# Reading a nanobody interface on a response regulator

The starting design is a nanobody (VHH) whose CDR loops all reach its target, a response regulator transcription factor from Sphingobacteriales, shown here as what may be a single domain.

Starting design: QVQLVESGGGLVQTGGSLRLSCAASGRTSDILETGWFRQAPGKEREFVSSITRNLGRTFYANSVKGRFTISRDNAKNTVYLQMNSLKAEDTAVYYCAAAVRFPRDRDAPENYAYWGQGTQVTVSS

Target: MVKRILIIEDDPGILELLYFIFETEGYKVDGFLKGKSAADITLLKPDLIILDIRIEGFAQTGDQICADLKAIIPPYNTPVLLLSAEKNLSQLAAACFSDSFLAKPFDLNTLLKRVSELAA

Structure prediction before any mutation:
């Protein structure tokens, strides 16, 4: 019943803010500074995945991780939200088949609404 | 690589106070949450308290809430546990632990990447 959110965000201030906000809304949150492969993400059994596109020190970008998640067989249905400052965010989201995206800087109420709709 | 060193343990009478310190060195910029666990003889290691890096949010086990206060000094890379109104059941080895992620279950020791050697707290009548 409690929904689980997995977040990969290499800015520690943004990551802690997201961790606090989603916990306050009743989610269980796994927040990571470091990147994780699609395989490692699935082992944590999240109900929603939030990825930054640029992930310092990791071999894959968030859109590449999303593409890997969407390529899993049999289909992996956990929704993916991209959260990024990249100028071509909408194009990258479409190319990796993310379920949603939101540009940085973002409005917190918009993020919360988007997440509640995806996690429903 | 993070090293954690606890200090401040000792022998104290019931109702007394102690302050534990946990000094972190190495790649301390990777630490997102620092906490205290304790282990009494014959028991599993249990969560006591934790504090987050940026917002300073604090968490406490029910058994210590109201008696223990966690705090930190970021300039010194040190986390403190002020233990007041000590009881015999507080007797344990106290371990400092650091997480390099925000843990889903902060009371689960497996979610903490780094551990100190422990400091003994003994509460006598």
């Amino acid at each position: 019943m409690v929904k689980r959110i997995l977040i990969i965000e290499d800015d520690p201030g943004i990551l802690e803010l997201l961790y606090f906000i989603f916990e306050t809304e009743g989610y269980k949150v796994d927040g990571f500074l470091k990147g994780k492969s699609a395989a490692d993400i699935t082992l944590l059994k999240p109900d929603l995945i939030i990825l930054d596109i640029r992930i310092e020190g990791f071999a894959q970008t968030g859109d590449q991780i999303c593409a890997d998640l969407k390529a899993i067989i049999p289909p992996y249905n956990t929704p993916v939200l991209l959260l990024s400052a990249e100028k071509n965010l909408s194009q990258l989201a479409a190319a990796c088949f993310s379920d949603s995206f939101l540009a940085k800087p973002f409005d917190l109420n918009t993020l919360l609404k988007r997440v509640s709709e995806l996690a429903a | 690589q993070v090293q954690l060193v606890e200090s401040g343990g000792g022998l104290v009478q019931t109702g007394g106070s102690l302050r534990l310190s946990c000094a972190a060195s190495g790649r301390t910029s990777d630490i997102l949450e620092t906490g205290w666990f304790r282990q009494a003889p014959g028991k599993e290691r249990e969560f006591v308290s934790s504090i987050t890096r940026n917002l300073g949010r604090t968490f406490y086990a029910n058994s210590v809430k109201g008696r223990f206060t966690i705090s930190r000094d970021n300039a010194k890379n040190t986390v403190y546990l002020q233990m007041n109104s000590l009881k015999a059941e507080d007797t344990a080895v106290y371990y400092c632990a650091a997480a390099v992620r925000f843990p889903r279950d902060r009371d689960a020791p497996e979610n903490y990447a780094y551990w100190g050697q422990g400091t003994q707290v003994t509460v006598s009548s």

Numbering is sequential along each chain, without an antibody scheme. CDR2 lies against a target helix carrying Pro12, Glu16, Tyr19, Phe20 and Glu23. CDR3 spans that helix and the strand from Lys28 to Phe32, while CDR1 meets the target's loop residues Leu33 and Lys34.

However plausible they seem, all the structures and binding effects here are computed, and none is measured. Each step mutates the parent, meaning the best design so far.

## 1. Arg57Tyr

What happens when Arg57Tyr puts an aromatic ring in CDR2?

Prediction: The variant is predicted to bind worse. Arginine rests on the target's Phe20 and forms a salt bridge with Glu23; tyrosine keeps only the packing. The binder's Thr52 and Glu33 gain contacts, but its Leu55, Pro103 and Asp105 lose some. The charge pair probably helps seat the loop.

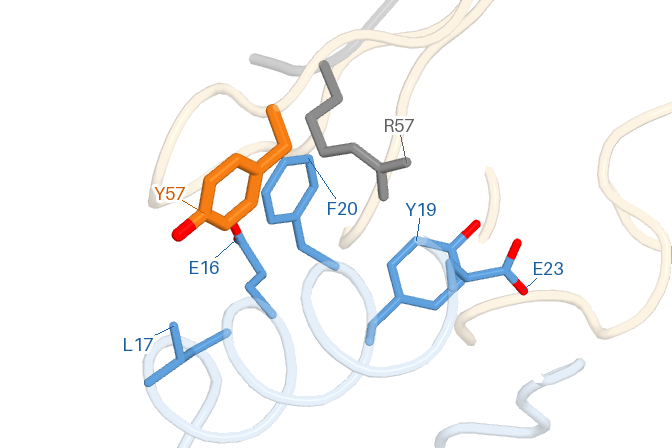
Arg57Tyr near the target's Phe20 and Glu23, with the old side chain gray, the new one orange and target residues blue. In every panel, a dashed line is a polar contact in that particular model; the text follows the consensus of the predictions, so the two can differ.

## 2. Leu55Asn

How does CDR2 respond to the polar side chain of Leu55Asn?

Prediction: Predicted affinity decreases sharply. Leucine packs against the target's Glu16 and Phe20, and its backbone hydrogen-bonds to Glu16. With asparagine, no reliable binding arrangement emerges, perhaps because an amide is a poor cover for a phenyl ring.

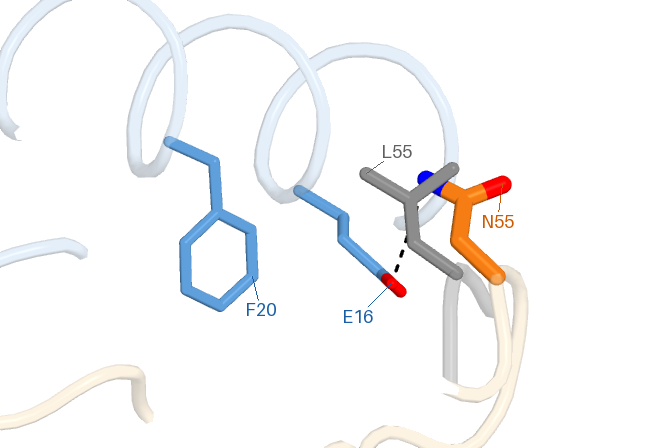
Leu55Asn beside the target's Glu16 and Phe20.

## 3. Leu32Gln

What does Leu32Gln do in CDR1?

Prediction: It is expected to reduce affinity greatly. The binder's Leu32 makes a hydrophobic contact with the target's Leu33, and the glutamine variant cannot be placed with confidence. This patch appears to favor a nonpolar partner.

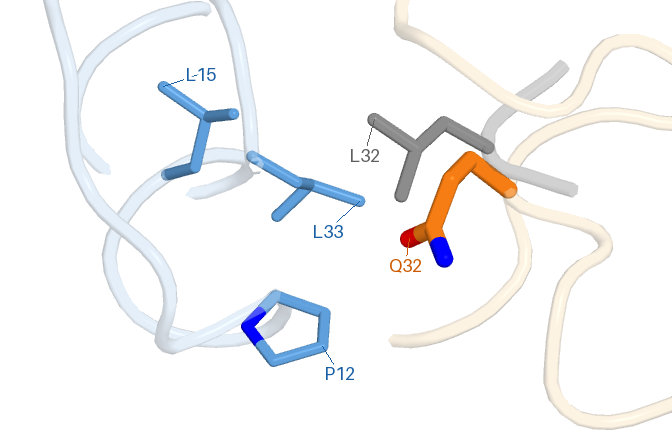
Leu32Gln near the target's Pro12, Leu15 and Leu33.

## 4. Arg104Pro

What follows when Arg104Pro trades a long, charged CDR3 side chain for a small ring?

Prediction: The variant is a better predicted binder and becomes the parent. Arginine forms a salt bridge with the target's Asp30 and reaches Lys28 and the Leu44 backbone, but it also crowds the positively charged Arg4. Proline packs on the target's Asp30 and makes a backbone hydrogen bond to Lys28. Elsewhere, the binder's own Asp30 pairs with the target's Lys34. Relief of repulsion and a stiffer loop may outweigh the lost salt bridge.

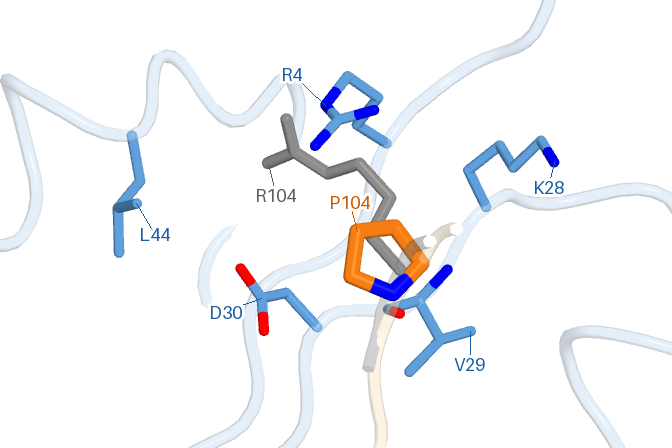
Arg104Pro by the target's Arg4, Lys28 and Asp30.

## 5. Val100Glu

What is the effect of adding a negative charge to CDR3 with Val100Glu?

Prediction: Predicted affinity is essentially unchanged, and the parent stays. Neither valine nor glutamate touches the target consistently, so the new charge presumably has little to act on.

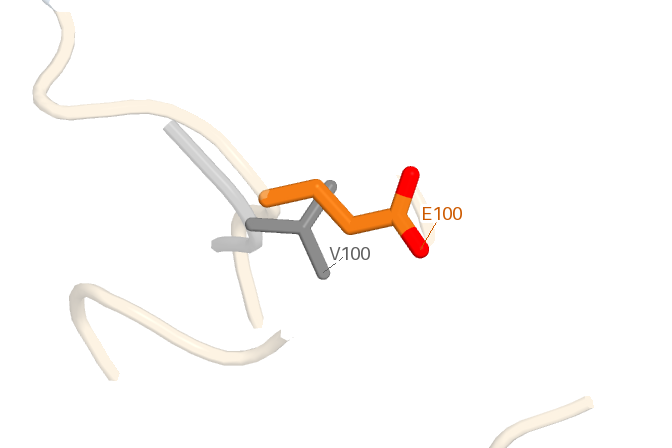
Val100Glu, with no target residue close enough to be drawn.

## 6. Arg101Tyr

How does the neighboring CDR3 mutation, Arg101Tyr, fare?

Prediction: It is expected to enhance affinity, and it is carried forward. In the parent, Arg101 packs on the target's Phe32 and pairs with the target's Asp30. Tyrosine gives up that salt bridge but stays on Phe32, while the binder's Pro104 gains packing against Lys28 and Val29. Ring-to-ring contact may settle the loop more snugly along the strand.

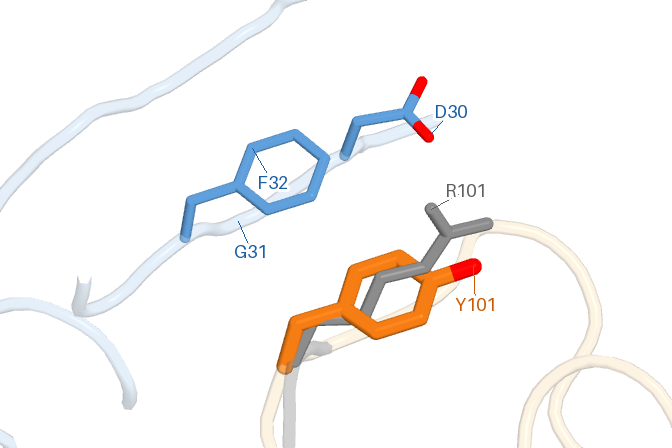
Arg101Tyr beside the target's Asp30, Gly31 and Phe32.

## 7. Asn54Gly

What if Asn54Gly removes a side chain from CDR2?

Prediction: The variant is predicted to bind much worse. Glycine keeps the backbone hydrogen bond to the target's Glu16 but loses asparagine's packing on Gly13 and Glu16. The binder's Arg53, Leu55 and Pro104 also lose contacts, suggesting that an emptier, more flexible turn loosens its surroundings.

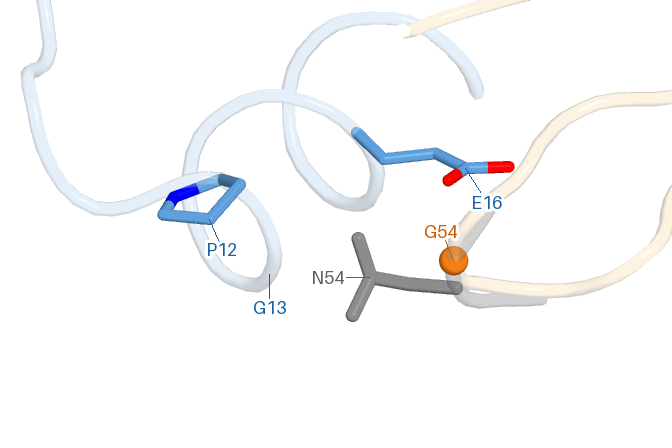
Asn54Gly facing the target's Pro12, Gly13 and Glu16.

## 8. Leu32Phe/Asn54Asp

What comes of Leu32Phe/Asn54Asp, which enlarges a CDR1 residue and adds an acid to CDR2?

Prediction: This is a far poorer predicted binder, with no dependable position on the target. Phenylalanine might be too bulky where leucine meets the target's Leu33, and aspartate might be repelled by Glu16, which asparagine packs against. Either or both could be responsible.

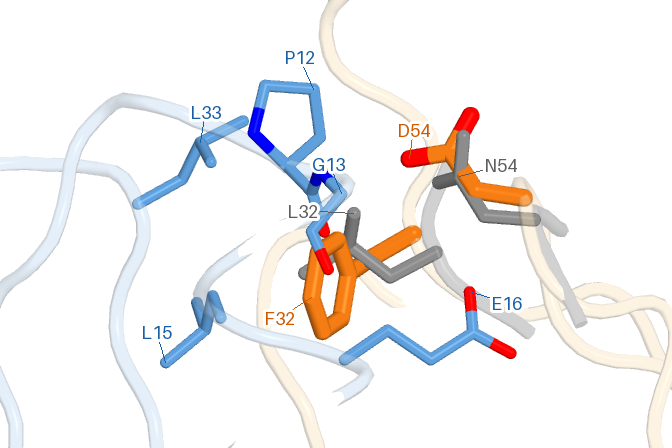
Leu32Phe/Asn54Asp near the target's Gly13, Glu16 and Leu33.

## 9. Asp30Gln/Leu32Phe

And what if both mutations fall in CDR1, as in Asp30Gln/Leu32Phe?

Prediction: Predicted affinity decreases steeply, and the modelled complex is again uncertain. Glutamine lacks the charge for the binder's salt bridge to the target's Lys34, and phenylalanine replaces the leucine lying against Leu33. Leu32Phe is shared with step 8, which makes it a suspect, but it is never tested alone.

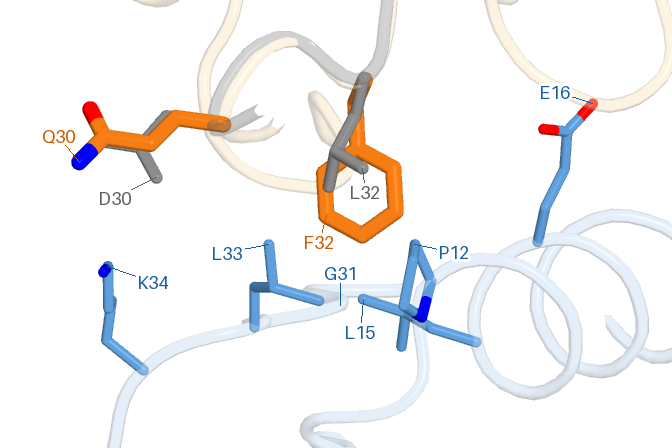
Asp30Gln/Leu32Phe laid onto the parent's pose, near the target's Leu33 and Lys34.

## 10. Leu55Asn

How does Leu55Asn behave now that the parent carries Tyr101 and Pro104?

Prediction: Once more, the variant is predicted to bind far worse. Asparagine adds a hydrogen bond to the target's Glu16 but lacks leucine's contact with Phe20, which the binder's Thr52 and Phe59 now touch. Its Arg57 loses the Glu23 salt bridge, and Arg53 and Asn54 lose packing. An extra hydrogen bond apparently cannot replace a well-placed hydrophobic group.

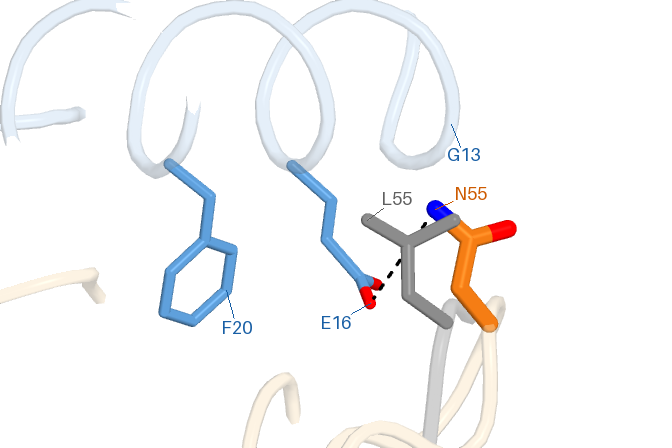
Leu55Asn near the target's Gly13, Glu16 and Phe20.

## 11. Phe102Asp

What does Phe102Asp do in CDR3?

Prediction: It is expected to reduce affinity severely, and no convincing complex results. Phenylalanine packs against the target's Leu15, Glu16 and Tyr19 while bonding backbone to backbone with Gly31, linking helix and strand. Aspartate would strip away that nonpolar surface and put a negative charge near Glu16.

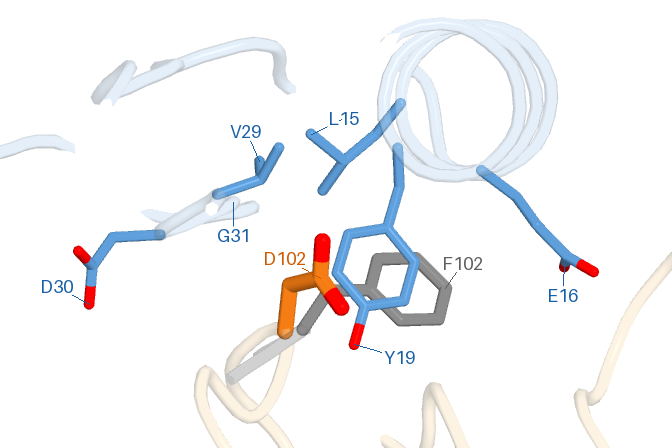
Phe102Asp laid onto the parent's pose, among the target's Leu15, Glu16, Tyr19 and Gly31.

## 12. Arg27Gln

What happens when Arg27Gln neutralizes a CDR1 charge?

Prediction: The variant is predicted to bind about as well as the parent, which is retained. Arginine sits near the target's like-charged Lys34, whereas glutamine makes no lasting contact. Any repulsion there seems to cost little.

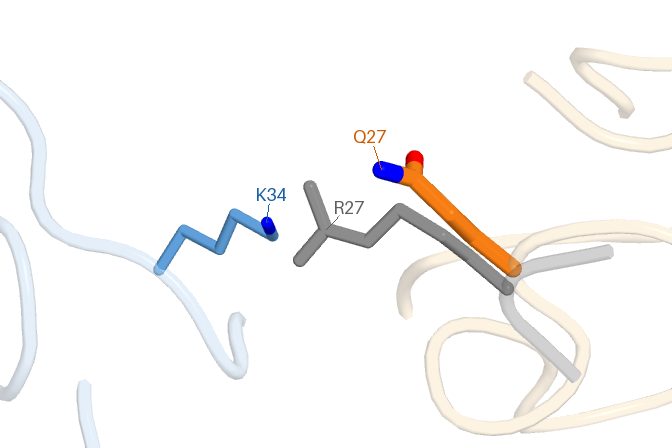
Arg27Gln near the target's Lys34.

## 13. Arg27Trp

How about a large aromatic group at the same position, Arg27Trp?

Prediction: Predicted affinity holds level, so Arg27 stays. Tryptophan also removes the charge near the target's Lys34 but finds no stable partner. Bulk probably adds little without a surface to cover.

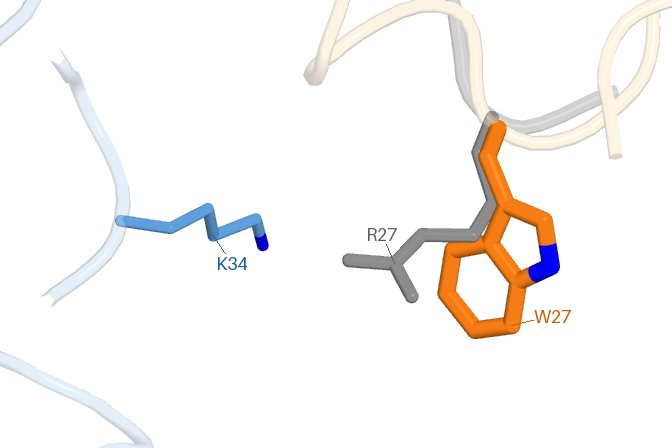
Arg27Trp near the target's Lys34.

## 14. Asn54Ala/Arg57Tyr

How does CDR2 take the paired mutations Asn54Ala/Arg57Tyr?

Prediction: The result is a much poorer predicted binder. Alanine keeps the backbone bond to the target's Glu16 and touches Pro12 in place of Gly13 and Glu16. Tyrosine packs on Glu16 and Phe20 but forfeits the Glu23 salt bridge. The binder's Arg53, Leu55 and Pro104 lose contacts, as in step 7. Arg57Tyr is unfavorable alone in an earlier parent, so alanine's share is unclear.

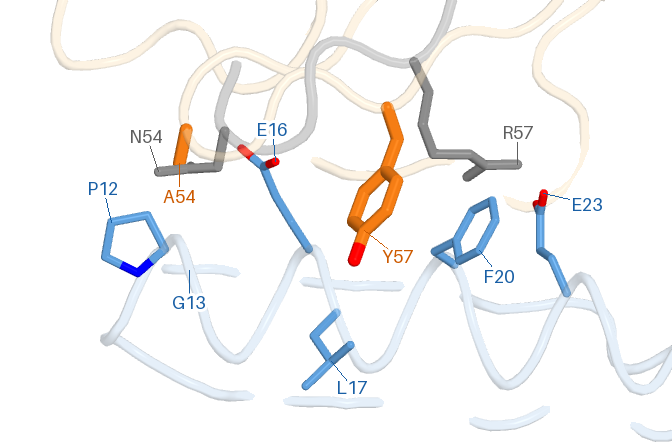
Asn54Ala/Arg57Tyr along the target's Pro12, Glu16, Phe20 and Glu23.

## 15. Asn54Leu/Ala108Val

What do larger nonpolar residues in CDR2 and CDR3, Asn54Leu/Ala108Val, bring?

Prediction: Predicted affinity increases, and both mutations enter the parent. Leucine retains the backbone bond to the target's Glu16 and shifts its packing from Gly13 and Glu16 to Pro12, which the binder's Arg53 no longer touches. Neither residue at position 108 has a persistent target contact. Leucine may cover Pro12 more fully than alanine does, but valine could act indirectly, so neither mutation can take the credit.

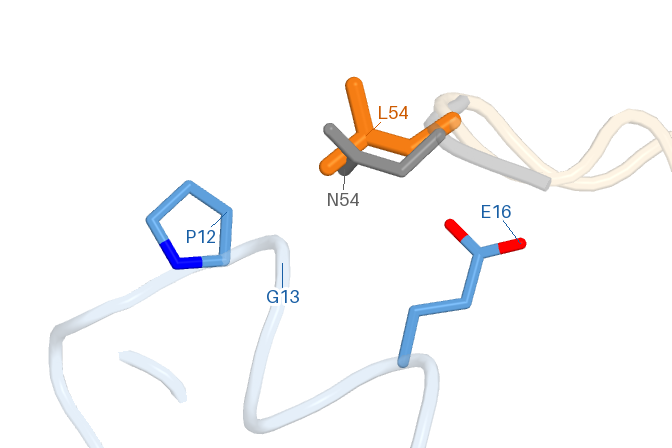
Asn54Leu by the target's Pro12, Gly13 and Glu16.

## 16. Tyr101Val

What changes when Tyr101Val puts a small, branched side chain in CDR3?

Prediction: The variant is predicted to bind worse. Valine still touches the target's Phe32, but the binder's Pro104 loses its packing on Val29. Since tyrosine outperforms both arginine and valine, its broad ring probably matters beyond simply reaching Phe32.

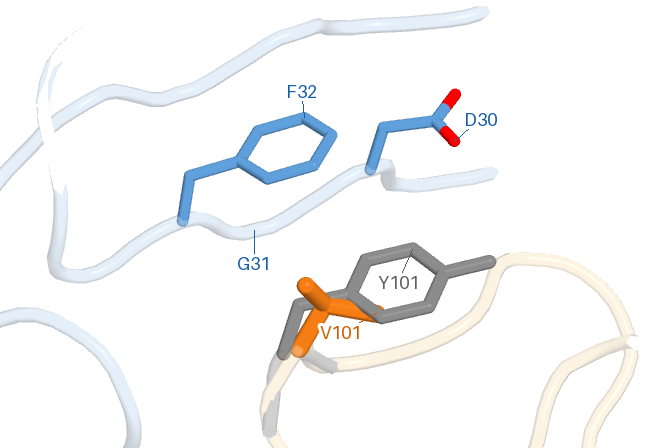
Tyr101Val beside the target's Gly31 and Phe32.

## 17. Thr52Tyr

What does Thr52Tyr do at the start of CDR2?

Prediction: It is expected to reduce affinity substantially. Threonine hydrogen-bonds to the target's Glu16; tyrosine instead packs on Glu16, Tyr19 and Phe20. Meanwhile, the binder's Leu55 leaves Phe20, Arg57 loses Glu23, and Pro104 loses its backbone bond to Lys28. The ring seems to make its contacts by displacing others.

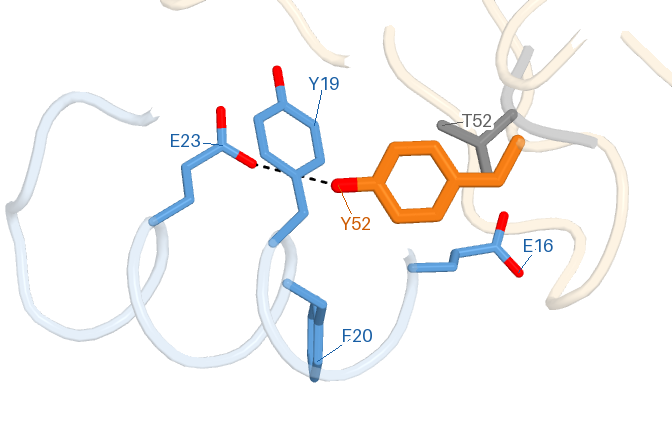
Thr52Tyr against the target's Glu16, Tyr19, Phe20 and Glu23.

## 18. Arg27Leu

What about an aliphatic side chain in CDR1, through Arg27Leu?

Prediction: Predicted affinity is much the same, and the parent stands. Leucine removes the charge near the target's Lys34 and forms no regular contact. Like glutamine and tryptophan, it suggests that this position contributes little.

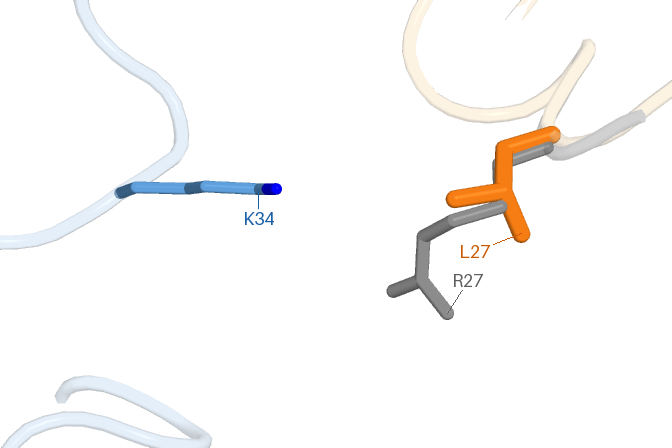
Arg27Leu near the target's Lys34.

## The best design and what the target wants

The best design comes from step 15 and carries Asn54Leu/Arg101Tyr/Arg104Pro/Ala108Val. It is predicted to bind far better than the starting design, with a confidently modelled interface.

Final design: QVQLVESGGGLVQTGGSLRLSCAASGRTSDILETGWFRQAPGKEREFVSSITRLLGRTFYANSVKGRFTISRDNAKNTVYLQMNSLKAEDTAVYYCAAAVYFPPDRDVPENYAYWGQGTQVTVSS

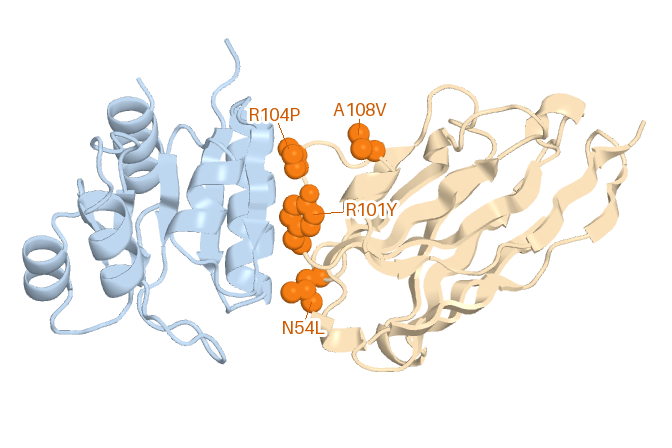
The whole final complex, with the target pale blue, the binder pale orange and the side chains that differ from the start as orange spheres.

Along the target's helix, the predictions favor hydrophobic cover from the binder's Phe102, on Leu15 and Tyr19, and Leu55, on Phe20. They also favor a small hydrogen-bonding Thr52 at Glu16 and a positive Arg57 facing Glu23. Leu54 on Pro12 looks suitable, though it is tested only with Val108.

Along the strand, they favor an aromatic Tyr101 against the target's Phe32 and a compact Pro104 against Lys28 to Asp30. In CDR1, they favor Leu32 against the target's Leu33. The binder's Asp30 and Asp105 pair with Lys34 and Lys28, and its Arg106 with Glu23, but these are not tested individually. Binder positions 27 and 100 tolerate the substitutions tried.

The predictions argue against polar replacements at binder positions 32, 55 and 102, glycine at 54, a bulky ring at 52, and a positive charge beside the target's Arg4. Above all, they favor side chains that fit without dislodging their neighbors' contacts.